# Shaping a minibinder against a DUF721 protein

The target is a DUF721 domain-containing protein from Rhodospirillales: MMIARWQVQARFGHKQAAIDLMRRWWREIAPQIGWRPEQVRILTGAVGERESAIDVEVEVADLAALGAAWARLAAAEGQDAWAAELEPHIVSGTPRWTVHRVL

The starting design is a minibinder of 77 residues: NLLLKMSKSELRRRFKEYFPDYMSDESADELFDQIEAEVEADDDEDDSQRKIVEILFAFAYQMFGFDFFDDERRRQQ

This is the structural model for those sequences.
Amino acid sequence: MMIARWQVQARFGHKQAAIDLMRRWWREIAPQIGWRPEQVRILTGAVGERESAIDVEVEVADLAALGAAWARLAAAEGQDAWAAELEPHIVSGTPRWTVHRVL
Amino acid sequence: NLLLKMSKSELRRRFKEYFPDYMSDESADELFDQIEAEVEADDDEDDSQRKIVEILFAFAYQMFGFDFFDDERRRQQ
């Protein structure tokens, strides 16, 4: 089992807008690529991480399942518009994926 | 498209060559083995190759910002 983690930094004063957009992504776009609410966790920094950091952790069966979901994302309805809506609320260059193997 | 006609072993070799610092050979082999097992269960050979290429492209794009197809296009120029 793998955990895929996506992190961004919210701009000062924009954190709630970024959170609202991420929650909308999980309502409207995640089902289109086969991800369900029980697979995801949305987190922010409390201790040892910046409070401006917003992390999304997704449980996936393996690397192939992750790649297949990402391939479906290219055709997902609303993904491009959502990315454009998010951009003014986050710090450029901070979006990043990492993938972790569950031991 | 040359990637669609390339053998599965050549695709694996080229994928490993592009990302040696970001992905171990073991993880790359794991990805390929898992993709091949999934597509062989469901599809004929032409559909299997297309799905493999699509998954690899998406993985490289999301993780590394790399466009396999753009590199192949430059080689043809």

All structures and binding outcomes here are computational estimates, and none has been measured.

## The site

The target offers a helix running through Leu63, Ala64, Gly67, Ala68, Trp70 and Ala71, with Asp62 in the loop just before it. Its strands add Trp97, Val99 and Arg101.

On binder helix 2, Glu30 forms a salt bridge with target Arg101, while Leu31, Gln34 and Ile35 meet the start of the target helix. On binder helix 3, Ile55, Ala58 and Phe59 lie along that helix, and Gln62 and Met63 reach both of the target tryptophans.

Every mutation is in the binder. Each mutant is built from, and compared with, the best design so far, called the parent.

## Helix 2 and its neighbours

The Glu38Tyr + Asp71Glu mutant looks like an improvement in predicted binding. Glu38 only grazes target Ala64, whereas Tyr38 rests against target Ala68, plausibly because a ring covers an exposed methyl group better than a carboxylate does. Binder position 71 makes no lasting contact in either form.

Elsewhere, binder Ser27 gains a hydrogen bond to target Arg101, Glu30 gains contact with target Leu63, and Gln34 loses its bond to the backbone of target Ala64. The tyrosine is the likelier cause, but it is not tested alone. This mutant becomes the parent.

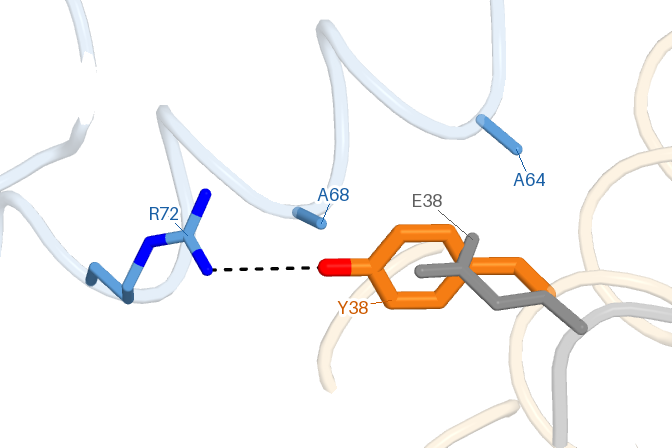
Glu38Tyr beside target Ala64, Ala68 and Arg72, with the old side chain gray, the new one orange and target residues blue. In every panel, a dashed line is a polar contact in that particular model; a bond that most other predictions lack is treated as absent in the text.

Our calculations indicate that Ser27Ala + Gln34Ile strongly disfavors complex formation, leaving no reliable binding arrangement. In the parent, Ser27 hydrogen-bonds to target Arg101, and Gln34 touches target Asp62 while bonding to the backbone of target Leu63. Neither new side chain can form a hydrogen bond, which may explain the loss.

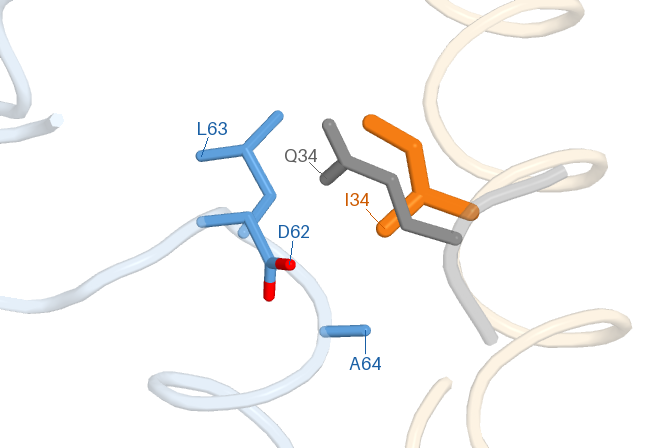
Gln34Ile near target Asp62, Leu63 and Ala64.

Consider Glu30Arg + Leu31Thr. This binder is predicted to bind far more weakly than the parent and cannot be placed with confidence. Both original residues touch target Leu63, and Glu30 pairs with target Arg101. Arginine would turn that attraction into repulsion, while threonine would offer less hydrophobic surface than leucine.

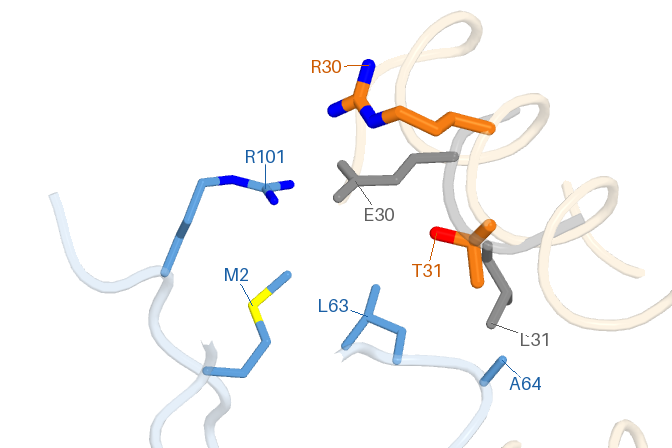
Glu30Arg + Leu31Thr with target Met2, Leu63, Ala64 and Arg101.

The computed affinity of Ile35Leu + Phe59Gln trails the parent's by a wide margin, and no convincing complex emerges. Ile35 sits against target Ala64 in the parent, and Phe59 spans target Leu63 and Trp70. Placing a polar amide between those hydrophobic residues seems the costlier change, although the leucine may contribute.

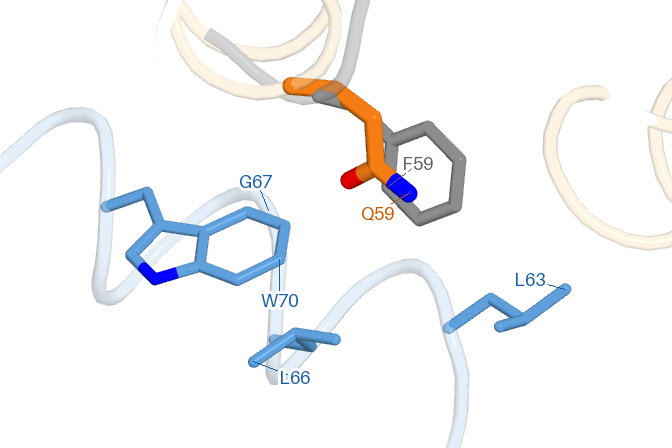
Phe59Gln among target Leu63, Leu66, Gly67 and Trp70.

## Along the target helix

For Glu30Met + Ile35Asn + Ile55Lys + Ala58Glu, the predicted effect on binding is highly unfavorable. The mutant has no dependable placement, so we reason from the parent, where Ile55 covers target Gly67 and Ala68, and Ala58 meets target Trp70 and Ala71. Charges there would probably shed water without finding a partner on the target. Position 30 also gives up its salt-bridging charge, and position 35 turns polar.

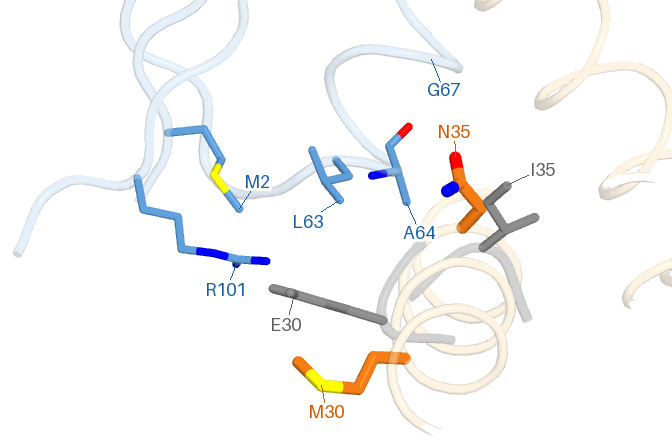
Glu30Met + Ile35Asn, overlaid on the parent's pose, near target Leu63, Ala64 and Arg101.

The Glu30Leu + Ala58Leu mutant looks like a long step backward in the predictions, with no trustworthy docking. Leu30 cannot pair with the charge of target Arg101, and Leu58 may crowd target Trp70 and Ala71 where a methyl group already reaches. Extra hydrophobic bulk does not automatically suit a hydrophobic site.

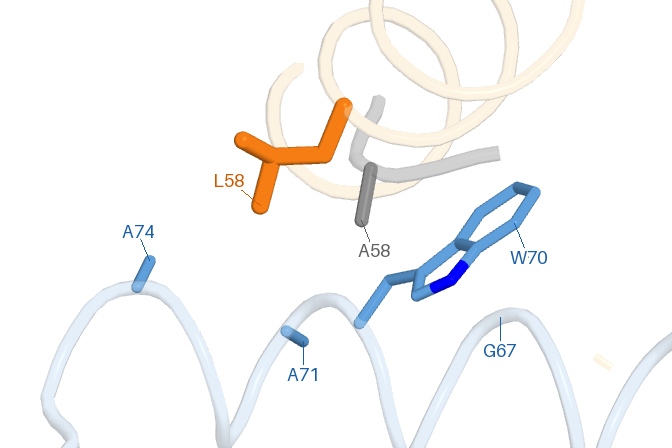
Ala58Leu facing target Gly67, Trp70, Ala71 and Ala74.

Our calculations indicate that Leu31Asn + Ile55Val greatly disfavors the complex, whose geometry becomes uncertain. Asparagine replaces a hydrophobic partner of target Leu63, and valine shortens the side chain over target Gly67 and Ala68. Such small target residues may need the binder to supply the reach, but the two effects cannot be separated.

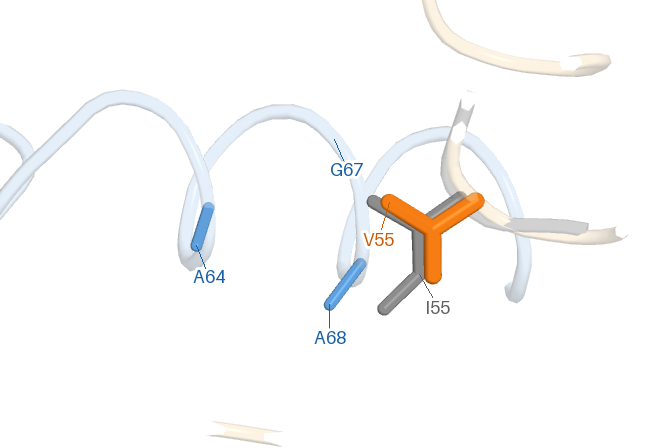
Ile55Val, overlaid on the parent's pose, with target Ala64, Gly67 and Ala68.

Take Glu30Asp + Glu54Asp + Ile55Phe + Gln62Arg. This binder is expected to bind much more weakly than the parent, and its position is unresolved. The aspartates shorten both the side chain that reaches target Arg101 and one that merely brushes target Ala71. Phe55 adds bulk over target Gly67, and Arg62 replaces a glutamine bonded to target Trp97. Any of these could matter.

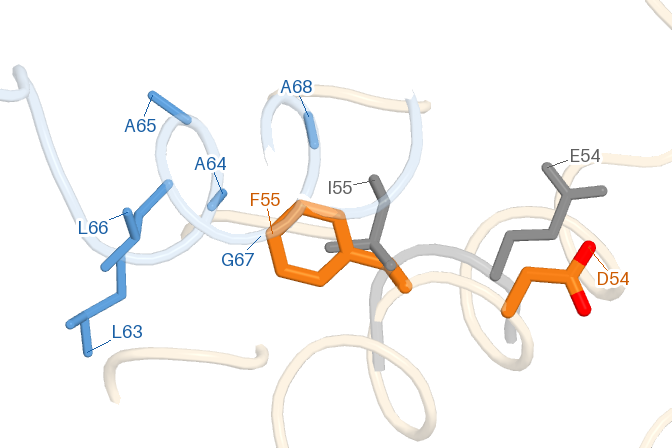
Ile55Phe + Glu54Asp, overlaid on the parent's pose, along target Leu63 to Ala68.

The modelled affinity of Tyr38Glu + Phe59Leu + Gln62Met + Met63Ala falls far below the parent's, with no credible complex. The binder loses the ring on target Ala68, the ring between target Leu63 and Trp70, and the amide bonded to target Trp97. Alanine also seems too short to replace Met63 against target Trp70, Trp97 and Val99. The damage is probably cumulative.

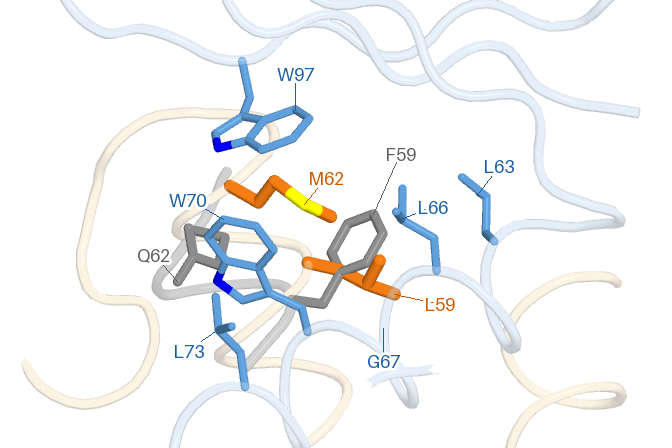
Gln62Met + Phe59Leu near target Leu63, Trp70, Leu73 and Trp97.

## The periphery and the two contact helices

For Asp44Pro + Asp70Glu, the predicted effect on binding is neutral, and the parent stays. Binder position 44 lies in a loop and position 70 in helix 4. Neither engages the target steadily before or after, which fits the outcome.

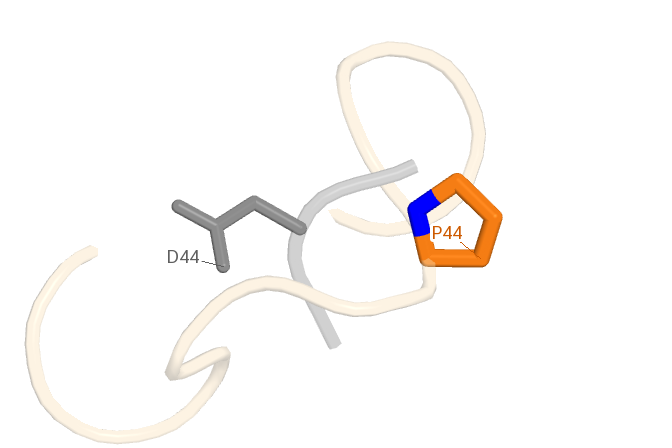
Asp44Pro, with the parent overlaid on the mutant's pose and no target residue close enough to draw.

The Tyr38Arg + Ala58Lys mutant looks like a step backward in predicted binding. Arg38 touches target Ala65 as well as Ala68, and Lys58 still meets target Trp70 and Ala71. Binder Gln34 regains its bond to the backbone of target Ala64, and Met63 reaches target Thr98, but Glu30 leaves target Leu63.

A long, flexible side chain can therefore fit at position 58. Even so, added contacts need not help, perhaps because these mutations bring charges to a nonpolar surface.

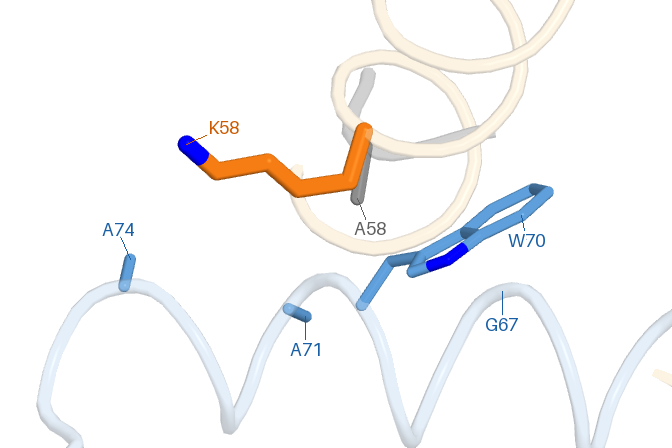
Ala58Lys beside target Gly67, Trp70, Ala71 and Ala74.

Our calculations indicate that Glu30Ser + Met63Tyr sharply disfavors binding and yields no reliable complex. Serine lacks the charge that pairs with target Arg101. A rigid tyrosine ring may also fit poorly where flexible Met63 settles among target Trp70, Trp97 and Val99.

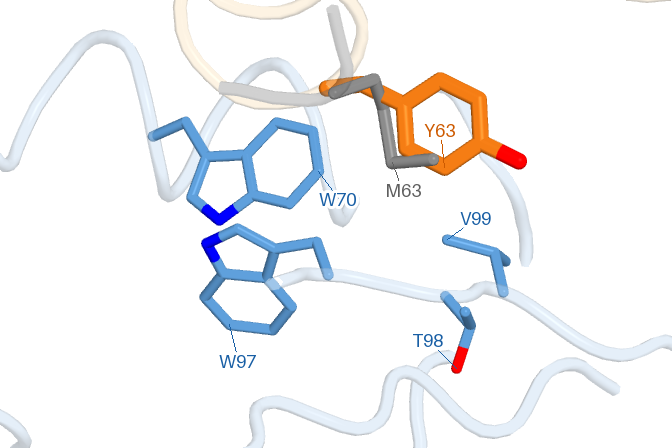
Met63Tyr with target Trp70, Trp97, Thr98 and Val99.

Now take Tyr38Ile + Glu54Phe + Ile55Trp + Ala58Glu. This binder is predicted to bind far more weakly than the parent and finds no clear seat on the target. Trp55 may be too large over target Gly67 and Ala68, and Glu58 would put a charge beside target Trp70. Removing the ring on target Ala68 and adding one near target Ala71 further cloud the cause.

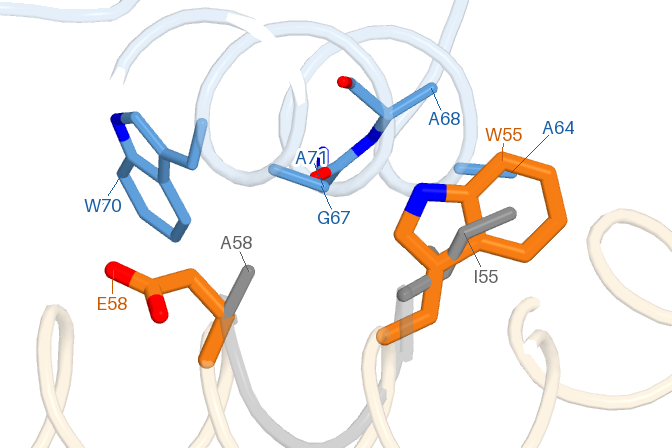
Ile55Trp + Ala58Glu opposite target Gly67, Ala68, Trp70 and Ala71.

The computed affinity of Glu30Asn + Gln34Asn trails that of the parent. Asn30 loses both the salt bridge to target Arg101 and the contact with target Leu63, and only skims target Asp62. Asn34 stays against target Asp62 but, being one carbon shorter, apparently cannot reach the backbone of target Leu63. The modelled complex survives without these polar links, so their loss may be only part of the larger setbacks at these positions.

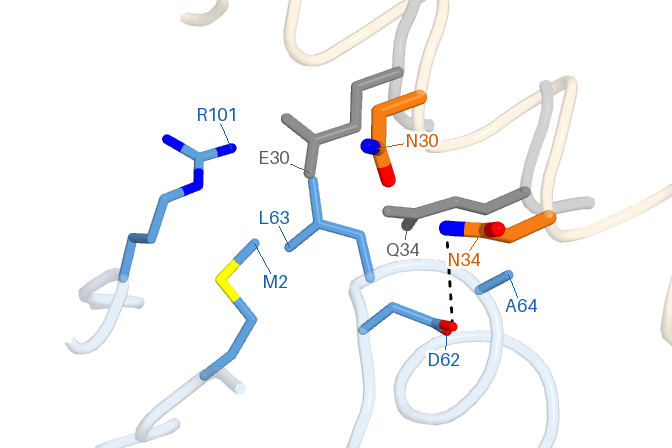
Gln34Asn + Glu30Asn near target Asp62, Leu63, Ala64 and Arg101.

## Around the target's tryptophans

For Lys5Arg + Phe19Met + Ser27Thr + Gln62Arg, the predicted effect is favorable, and all four mutations enter the parent. Thr27 preserves the hydrogen bond to target Arg101. Arg62 stays on target Trp70, exchanging the bond to target Trp97 for contact with target Leu73. Binder loop positions 5 and 19 have no stable contact either way.

No single mutation can take the credit. Gln62Arg also appeared in a much poorer mutant, which shows how little a combination tells us about one member.

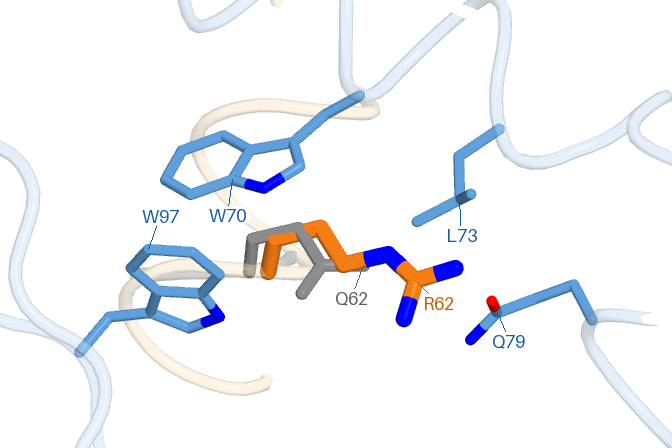
Gln62Arg among target Trp70, Leu73, Gln79 and Trp97.

The Ile35Thr + Arg62Gln mutant looks like an improvement in predicted binding and becomes the parent. Thr35 only brushes target Ala64, where isoleucine sat closely. The restored Gln62 keeps target Trp70 but gives up target Leu73. These lighter contacts do not explain the gain, though evidently neither Ile35 nor Arg62 is required.

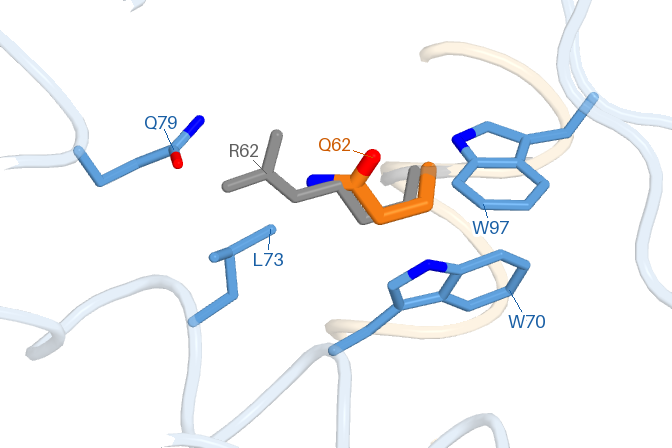
Arg62Gln among target Trp70, Leu73, Gln79 and Trp97.

Our calculations indicate that Thr27Tyr + Glu30His + Ala58Ile + Phe59Val heavily disfavors complex formation, with no dependable arrangement. Both partners of target Arg101 are replaced. Branched Ile58 may crowd target Trp70 and Ala71, while valine is probably too small to cover target Leu63, Gly67 and Trp70 as Phe59 does.

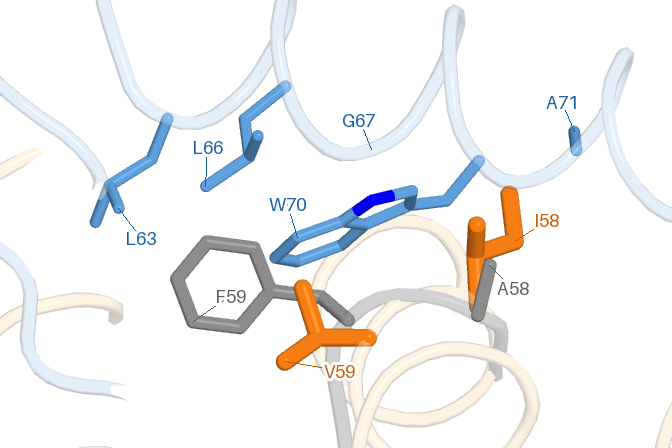
Ala58Ile + Phe59Val against target Leu63, Gly67, Trp70 and Ala71.

## Outside the contact face

Consider Lys51Ala + Phe57Arg. This binder is predicted to bind more strongly than the parent and replaces it. Both positions are in helix 3, and neither holds a contact with the target before or after. An effect on the binder's own fold or surface is possible, but the contacts give no explanation.

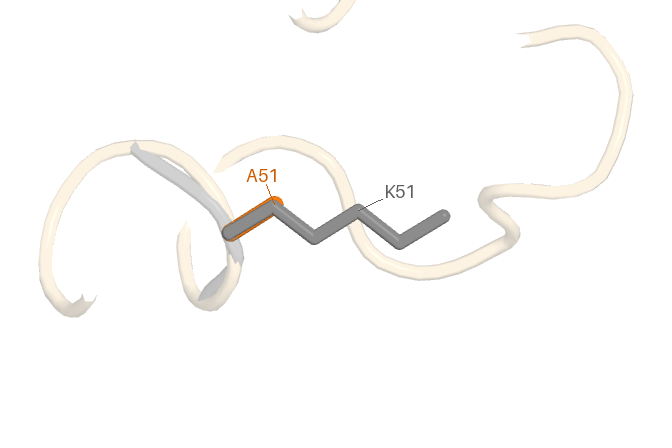
Lys51Ala, with no target residue near enough to draw.

The expected affinity of Arg14Leu + Ser48Ala + Tyr61Lys + Asp70Glu trails that of the parent, which is kept. These positions, in binder helices 1, 3 and 4, lack persistent target contacts in both designs, so the interface again offers no reason.

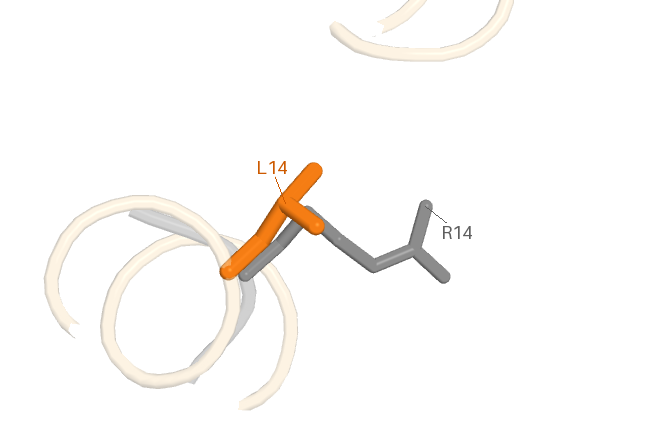
Arg14Leu, with no target residue near enough to draw.

## The whole interface

The best design is the parent produced by Lys51Ala + Phe57Arg. Relative to the start, it carries Lys5Arg + Phe19Met + Ser27Thr + Ile35Thr + Glu38Tyr + Lys51Ala + Phe57Arg + Asp71Glu. Its predicted binding is far better than the starting design's, and its interface is modelled with confidence.

Its sequence is: NLLLRMSKSELRRRFKEYMPDYMSDETADELFDQTEAYVEADDDEDDSQRAIVEILRAFAYQMFGFDFFDEERRRQQ

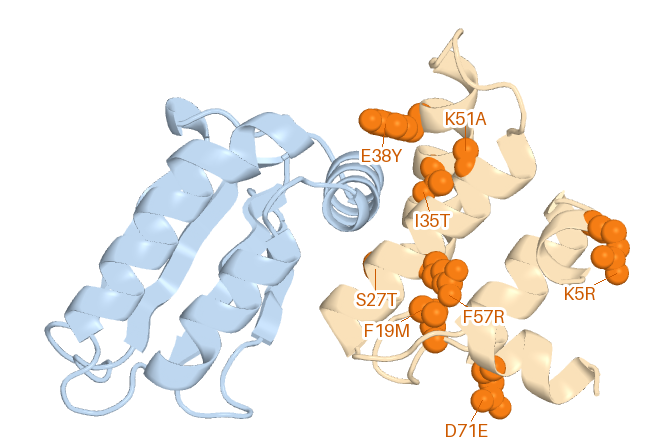
The final complex, with the target pale blue, the binder pale orange and side chains that differ from the start as orange spheres.

Because the mutations come in groups, preferences at single positions are inferences. On binder helix 3, the predictions favor a closely fitted hydrophobic face: Ile55 over target Gly67 and Ala68, small Ala58 against target Trp70 and Ala71, aromatic Phe59 between target Leu63 and Trp70, and flexible Met63 among target Trp70, Trp97 and Val99. Binder Gln62 hydrogen-bonds to target Trp97 in the final design, although arginine is tolerated there.

On binder helix 2, they favor a small hydroxyl side chain at 27 and glutamate at 30 for target Arg101. Leu31 covers the side chain of target Leu63, Gln34 reaches its backbone, and Tyr38 extends the interface over target Ala68. Position 35 can accept threonine.

The predictions argue against removing these polar partners, adding charge or bulk at binder positions 55 and 58, or trimming the hydrophobic side chains at 31, 55, 59 and 63. They favor keeping that central face intact while varying the positions around it.